User: I have a nanobody and its target, a bacterial glycine cleavage system H protein.

Target: MDLSTLKFTKTHEWISVSADGAGALVGISDYAQESLGDVTYVELPKPGKAMKQGDVLATVESVKAASDIFAPAAGTVEAVNDVLTGTPEVINASPYEEGWICRLTLDAGSMEAALASGSLMDAAAYGEFCKGLSE

Starting nanobody: QVQLQESGGGLVQSGGSLRLSCAASRNIFSLNWIGWYRQAPGNQRELVASIRSRDRTNYVDSVKGRFTISRDIAENTVYLQMNSLNPEDTAVYYCKGLIVSERTVDAYWGKGTQVTVSS

The predicted pose of the binder on its target:
């Protein structure tokens, strides 16, 4: 996966839009998994569930904390990463690849709306955002 | 297929130190995440420490500052240095490794090594 094409939220979700623009993968950033510590459980959404931007998509539990994962854009849950049910620590090992959480079918215009809202950052902006948090 | 073998357990007095080793049958660089777990009698196996890419580490609060996880790529080994041991640290210690490839995630466990801390 080319990380330079991802968009990020202030709550540390990433979204990777498919080449045809109709779908997207969603996960949490390397910063997020580092902050959470070792992930022990993921509550995944059911396929078919409709999401508005900002809805709770999933919950990640770690040895330190639990955190809600919010939908970066509106869409419907197409698939979930079933590996996380038995091996949630793959989020720590590979947050941008095998540690994906959910695939969405994007609602028409939802990425445009999400970008227009100002809630999404490219990788460079997200890197700067994270530097401000660790100070 | 990966085989993991723990060693270095034993009996130690409270306040003492032990160093556990987890030897891998293949290059440990291929293990994307490696963790040490422990299991006391009657309890569930619990994660205590982990190490992953760029030697990033995590610890549970009960061992932070006392335990150190590290690895030696040349020796194909992950270590758990355990200092300031107390009787509550008594358990069987296991290592676990993940291999993450393009379409698969494989998990491997060692057979465990006993650590007993006397008061």
């Amino acid at each position: 996966m080319d990380l330079s094409t991802l968009k990020f939220t202030k709550t540390h979700e990433w979204i990777s839009v498919s080449a045809d623009g109709a779908g997207a993968l969603v996960g949490i950033s390397d910063y997020a998994q580092e902050s959470l510590g070792d992930v022990t459980y993921v509550e995944l959404p059911k396929p078919g569930k409709a999401m508005k931007q900002g809805d709770v998509l999933a919950t990640v539990e770690s040895v330190k904390a639990a955190s809600d994962i919010f939908a970066p854009a509106a869409g419907t849950v197409e698939a979930v990463n079933d590996v996380l049910t038995g091996t949630p620590e793959v989020i720590n090992a590979s947050p941008y690849e095998e540690g994906w959480i959910c695939r969405l079918t994007l609602d028409a215009g939802s990425m445009e709306a999400a970008l227009a809202s100002g809630s999404l950052m490219d990788a460079a902006a997200y890197g700067e955002f994270c530097k401000g948090l660790s100070e | 297929q990966v085989q993991l073998q723990e060693s270095g357990g034993g009996l130690v007095q409270s306040g003492g130190s032990l160093r556990l080793s987890c030897a891998a049958s293949r290059n440990i660089f291929s293990l994307n995440w490696i963790g040490w777990y422990r299991q006391a009698p009657g309890n569930q196996r619990e994660l205590v420490a982990s190490i992953r890419s760029r030697d990033r580490t995590n610890y549970v609060d009960s061992v932070k500052g006392r335990f150190t996880i590290s690895r030696d790529i040349a020796e194909n080994t992950v270590y758990l240095q355990m200092n300031s041991l107390n009787p509550e640290d008594t358990a069987v210690y296991y290592c676990k490794g993940l291999i993450v490839s393009e379409r698969t995630v494989d998990a491997y466990w060692g057979k465990g090594t006993q650590v007993t801390v006397s008061s």

How does it sit?

Advisor: The model finds no convincing placement for it. All structures and outcomes here are computed predictions, not measurements. Numbering runs sequentially along each chain, without an antibody scheme.

User: The first round makes the changes R52T in CDR2 and R103M in CDR3, where no contacts are established. Do they weaken the binder?

Advisor: Yes, it is predicted to be weaker. It still has no reliable pose, so contacts cannot explain why. The starting design remains the current lead.

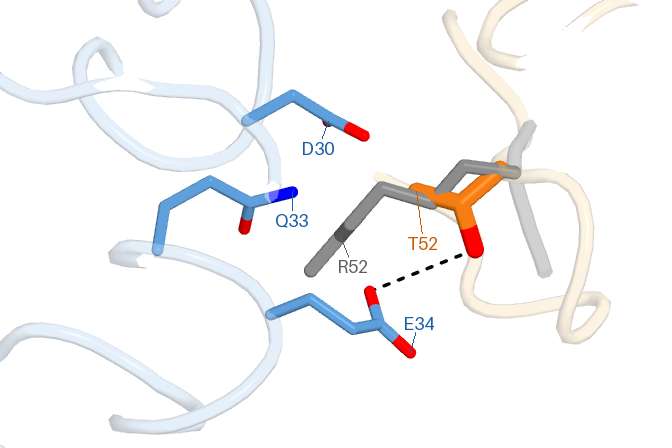
R52T near target D30, Q33 and E34, with the old binder overlaid on the new pose (old side chain gray, new orange, target blue). Here and below, any dashes link polar atoms that lie close in one sampled model; the description keeps to bonds found in a majority of the models.

User: From that unplaced start, do R52K and, in CDR3, K96R tighten or loosen the complex?

Advisor: They tighten the modelled complex, and both are kept. A pose emerges: K52 forms a salt bridge with target E34 and rests against target N92, while R96 pairs with target E89. Both changes conserve charge, so reach and shape probably matter, though neither can be credited alone.

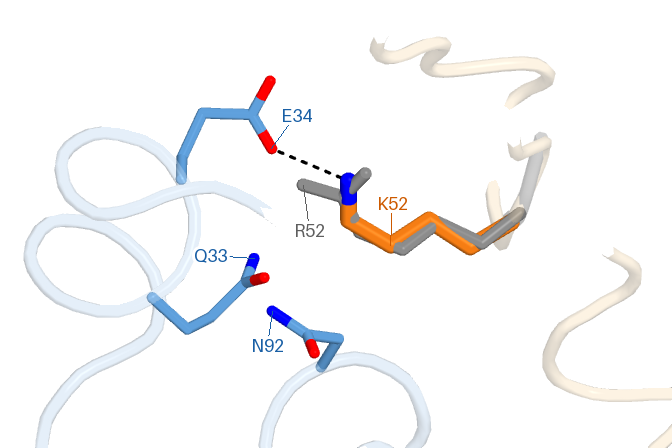
R52K with target Q33, E34 and N92.

User: Next are V100I and A107P in CDR3. V100 lies against target S94 and E98, and A107 has no lasting contact. Characterise the outcome.

Advisor: Predicted binding improves, and both carry forward. I100 meets target V90 and E98, and P107 grazes target T87, although binder W33 loses touch with target A93. The longer isoleucine may cover nonpolar surface better, and proline may steady the loop.

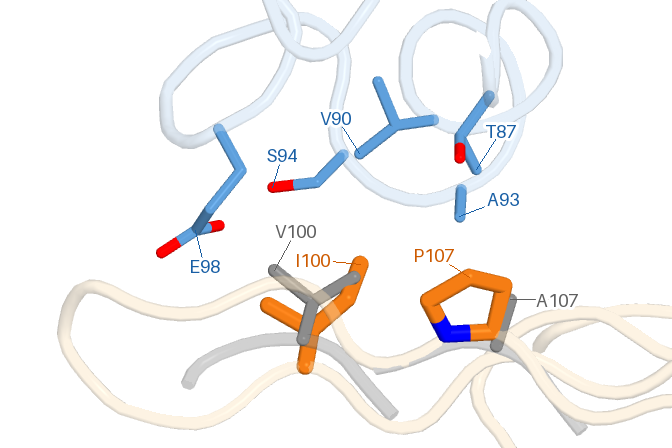
V100I and A107P with target T87, V90, A93, S94 and E98.

User: In CDR2, S50 hydrogen-bonds to target D38, and R56 forms salt bridges with target D30 and E34. Is binding preserved with S50T and R56K?

Advisor: No, predicted binding falls sharply, the pose becomes uncertain, and both are dropped. Lysine may span two carboxylates less well than arginine, or threonine's extra methyl may crowd the hydrogen bond.

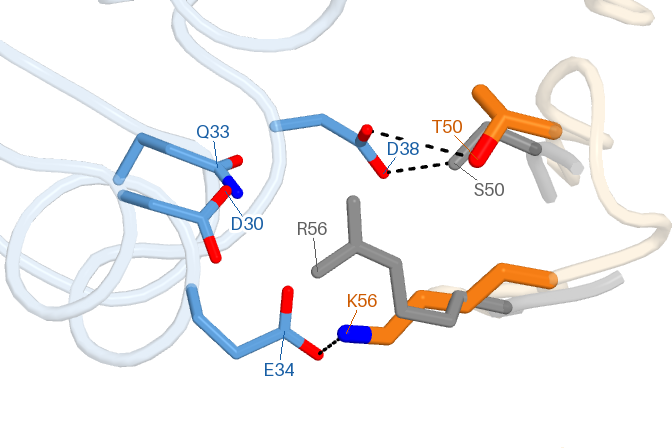
R56K and S50T with target D30, Q33, E34 and D38.

User: R54, also in CDR2, makes no consistent contact. Is R54D a gain or a loss?

Advisor: Seemingly a gain in predicted binding, and it joins the current lead. D54 makes no consistent contact either, so the interface offers no explanation. An effect on the loop's shape is possible.

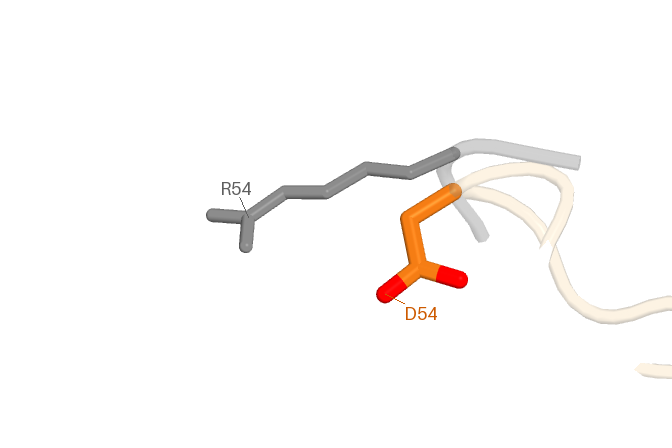
R54D, with no target residue close enough to draw.

User: N32 in CDR1 brushes target A93, and V105 in CDR3 nestles against target V83, V90 and E98. Do N32I and V105T undermine the current lead?

Advisor: Yes, severely in the prediction, so neither stays. No dependable pose remains. Threonine puts a hydroxyl against a largely nonpolar patch, a plausible cost, but N32I could also be responsible.

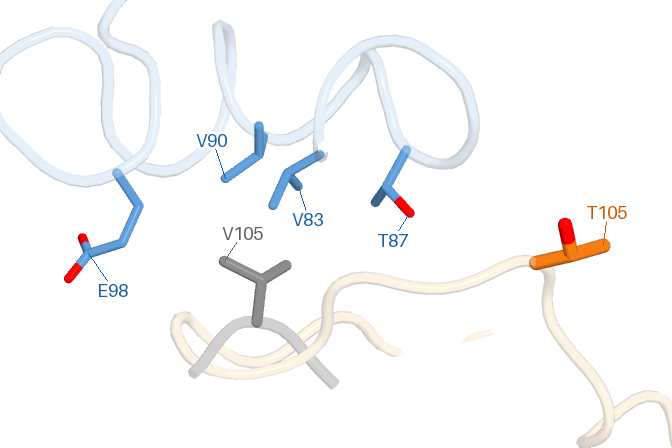
V105T overlaid on the earlier pose, with target V83, T87, V90 and E98.

User: S50 bonds to target D38, R96 pairs with target E89, and I100 touches target V90 and E98. Do S50Y, R96E and I100N weaken the binder?

Advisor: Yes, it is predicted to be far weaker, and all three are discarded. The nanobody sits differently, with E96 forming a salt bridge to target K64, and Y50 and N100 finding no regular partner. Repulsion from target E89, tyrosine's bulk and lost nonpolar packing could each disfavor the earlier pose.

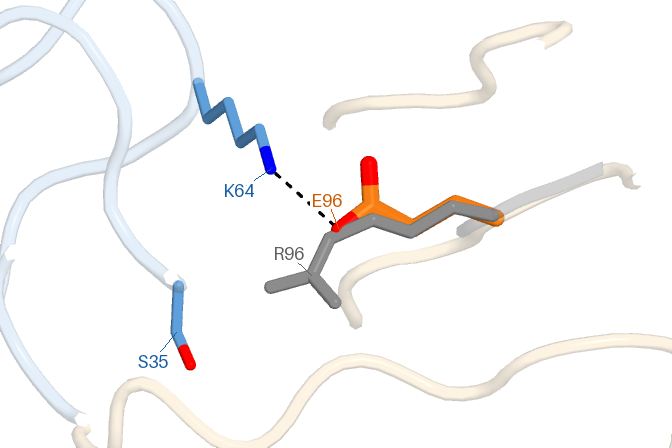
R96E with target S35 and K64, the old binder overlaid on the new pose.

User: S30 and I34 in CDR1, like R103, have no stable target contacts. Do S30I, I34V and R103G tighten or loosen the complex?

Advisor: They tighten it in the model, and all are kept. The backbone of G103 hydrogen-bonds to target E98, and binder R96 gains packing against target E89. Glycine may let the loop bend closer. I30 and V34 make no lasting contact, though indirect help is possible.

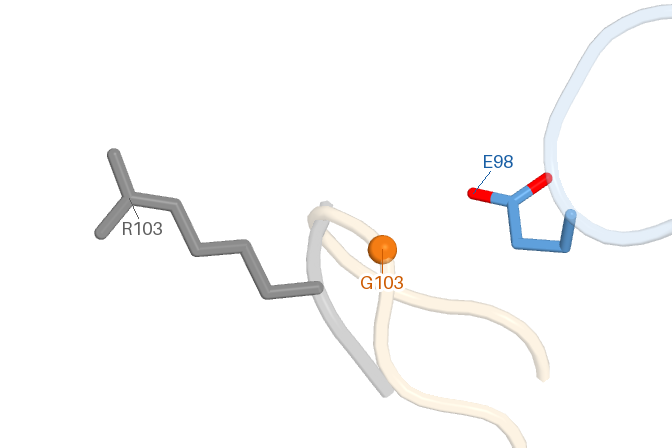
R103G with target E98.

User: S53 in CDR2 and S101 in CDR3 also lack regular partners. What is the outcome of S53K with S101E?

Advisor: Improved predicted binding, so both carry forward. Neither new residue engages the target steadily. Binder K52 picks up packing against target N92 and gives up a hydrogen bond to target Q33, which does not clearly explain the gain.

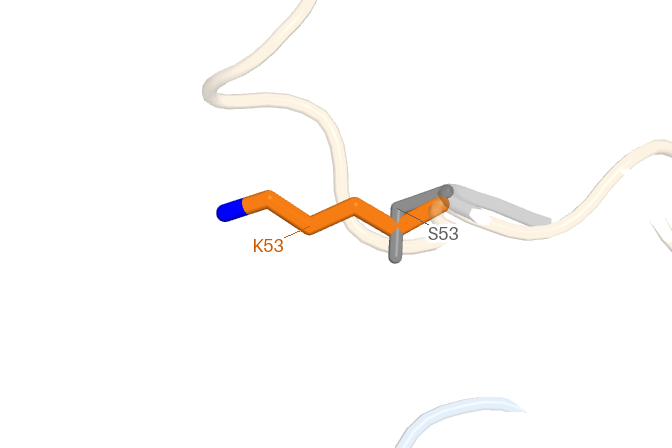
S53K, with no target residue close enough to draw.

User: D54 has no firm contact, while G103 has its backbone bond to target E98. Is binding preserved with D54R and G103R?

Advisor: No, predicted binding is reduced, and the current lead stands. R54 still has no partner, and R103 only skims target E98, without the bond. That lost bond may contribute, but so may undoing R54D, which helps on its own.

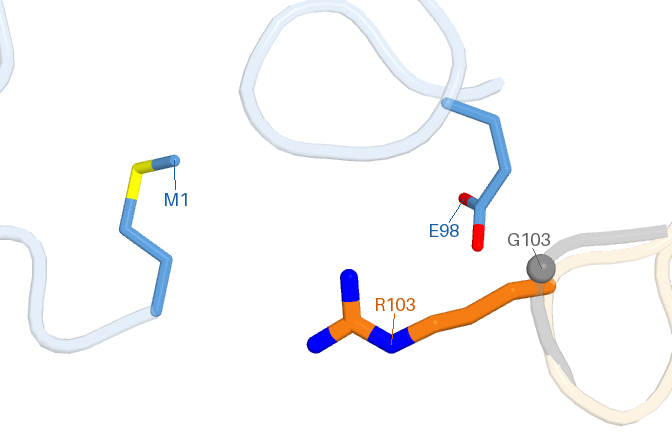
G103R with target M1 and E98.

User: W33 in CDR1 hydrogen-bonds to target D38 and lies against it and E89. L98 in CDR3 contacts target T87, E89 and V90. Are W33D and L98F a gain or a loss?

Advisor: Seemingly a large loss in predicted binding, with no trustworthy pose, so both are rejected. Aspartate removes a broad ring and brings negative charge near two acids, while phenylalanine may fit poorly in leucine's space.

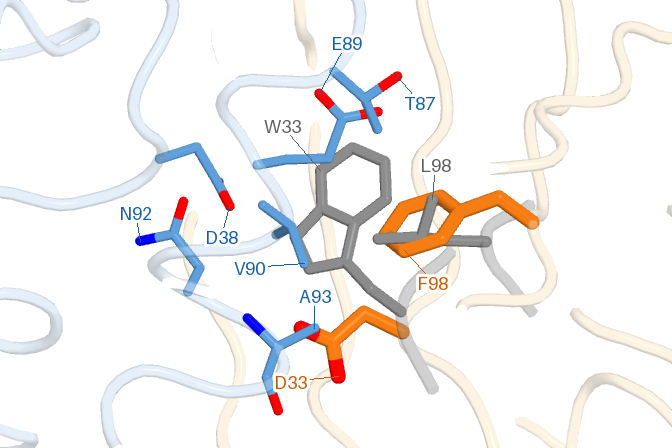
W33D and L98F overlaid on the earlier pose, with target D38, T87, E89, V90, N92 and A93.

User: N58 in CDR2 lightly touches target E34, G37 and D38, and P107 grazes target T87. Do N58E and P107G undermine the current lead?

Advisor: Yes, predicted binding declines, and neither is kept. E58 meets target G37 and forms a salt bridge with target K64, while G107 loses contact. Binder L47, R96 and L98 also lose contacts with target V63, the G86 backbone and V90, respectively. The new bridge seems not to repay that wider loosening.

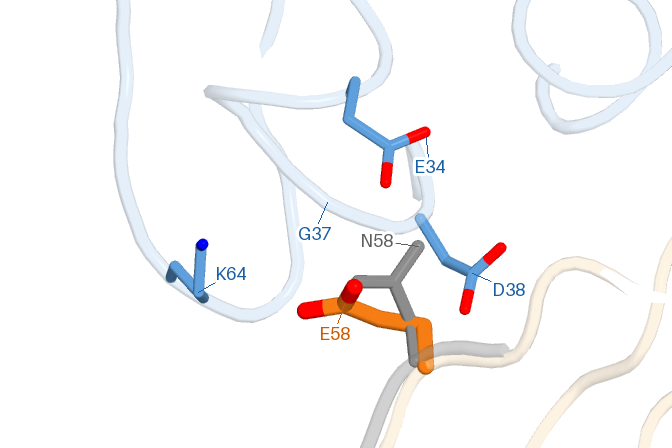
N58E with target E34, G37, D38 and K64.

User: K52 pairs with target E34 and rests on N92, and P107 still brushes target T87. Do K52E and P107Y weaken the binder?

Advisor: Yes, it is predicted to be much weaker and has no clear placement, so both go. Glutamate would face target E34 with like charge, and tyrosine would remove any stiffening from proline.

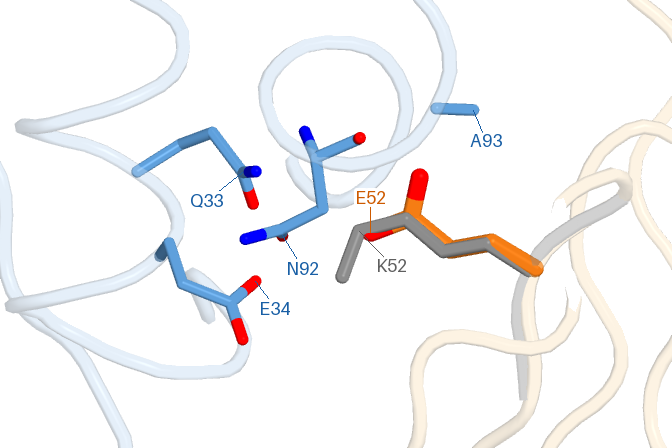
K52E overlaid on the earlier pose, with target Q33, E34, N92 and A93.

User: N58 has its light contacts, and V105 sits against target V83, T87, V90 and E98. Do N58H and V105I tighten or loosen the complex?

Advisor: They loosen the modelled complex greatly, leaving the pose unresolved, and are dropped. With the V105T round, this suggests a site sensitive to both size and polarity, although histidine could be the cause here.

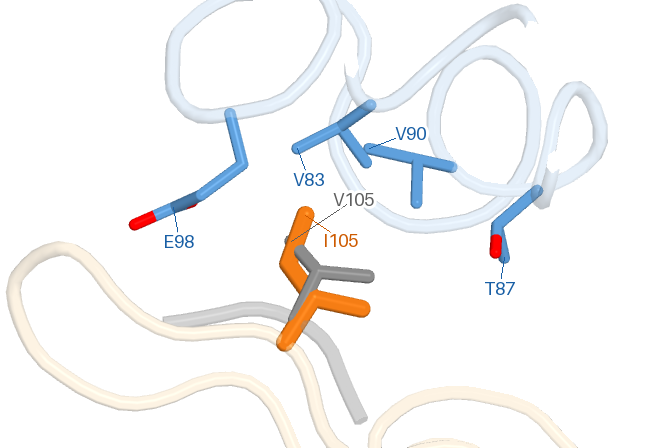
V105I with target V83, T87, V90 and E98.

User: S50 bonds to target D38, N58 skims the same area, and L98 lies on target T87, E89 and V90. Characterise S50A, N58K and L98I together.

Advisor: Predicted binding is heavily impaired, with no secure pose, and none is kept. Alanine lacks the bonding hydroxyl, isoleucine branches differently from leucine, and lysine adds length and charge. Any of these could disturb the fit.

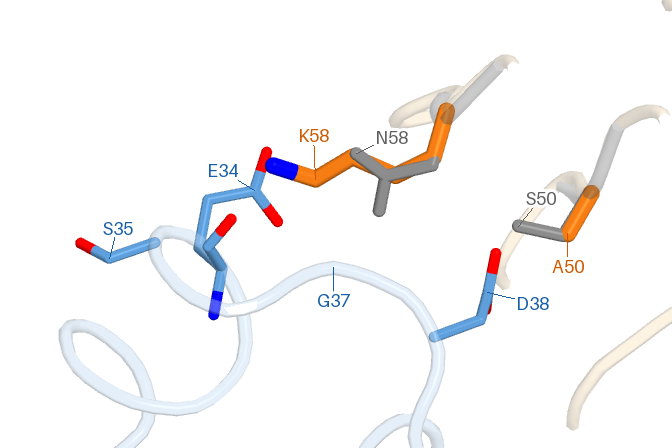
N58K and S50A overlaid on the earlier pose, with target E34, S35, G37 and D38.

User: R96 bonds to the backbone of target G86 and pairs with E89, and G103 bonds to target E98. Is binding preserved with R96I and G103K?

Advisor: No, predicted binding drops steeply and the placement turns unreliable, so the current lead holds. Isoleucine can make neither of arginine's polar contacts, and lysine may restrict the backbone shape that glycine allows.

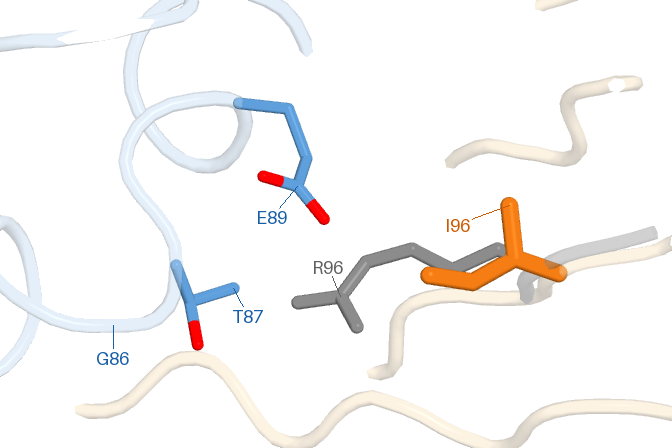
R96I overlaid on the earlier pose, with target G86, T87 and E89.

User: N58 skims target E34, G37 and D38, and G103 holds target E98. Are N58K and G103N a gain or a loss?

Advisor: Seemingly a large predicted loss, and both are discarded. K58 hydrogen-bonds to target Q33, touches G37 and forms a salt bridge with E34. Binder K52 loses its own bridge to E34, turning to target D30 and the N92 backbone, while N103 merely brushes target E98. The lysines may compete for one acid, and the lost backbone bond may add to the cost.

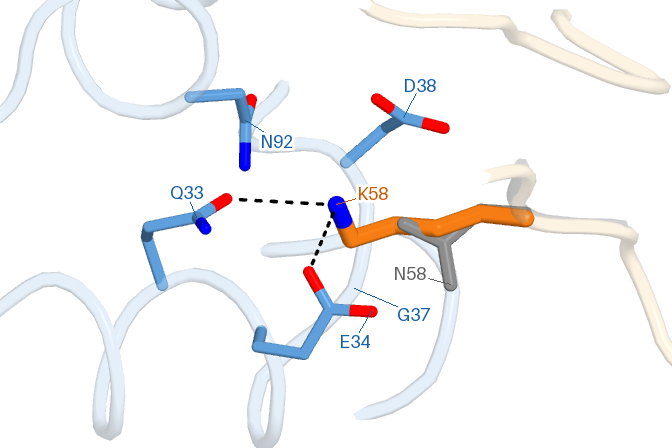
N58K with target Q33, E34, G37, D38 and N92.

User: Which design is best overall, and what does this target want?

Advisor: The best is the current lead reached with S53K and S101E. It also carries S30I, I34V, R52K, R54D, K96R, V100I, R103G and A107P. It has a confidently modelled interface and is predicted to bind far better than the start.

Final nanobody: QVQLQESGGGLVQSGGSLRLSCAASRNIFILNWVGWYRQAPGNQRELVASIKKDDRTNYVDSVKGRFTISRDIAENTVYLQMNSLNPEDTAVYYCRGLIIEEGTVDPYWGKGTQVTVSS

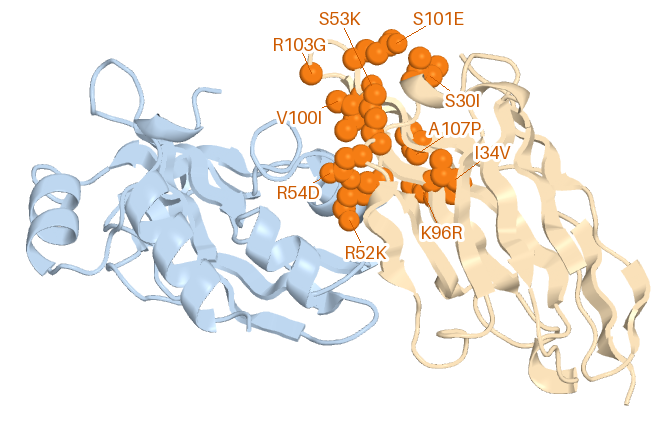
The final complex, with the target pale blue, the binder pale orange and side chains changed from the start as orange spheres.

The predictions favor precisely placed positive charges: binder K52 at target E34, R56 at D30 and E34, and R96 at E89 and the G86 backbone. Target D38 suits hydrogen bonds from the binder's small S50 and broad W33. Binder L98 and V105 supply closely fitted nonpolar side chains around target V83, T87 and V90, while framework L47 and V60 cover target V63. At target E98, the model favors packing from binder I100 and a backbone bond from G103.

Most changes come in groups, so individual blame is uncertain. Still, the predictions argue against acids at binder positions 33, 52 and 96, reshaping S50, L98 or V105, and replacing N58 or G103. They also caution against adding positive charge merely because the target surface is acidic.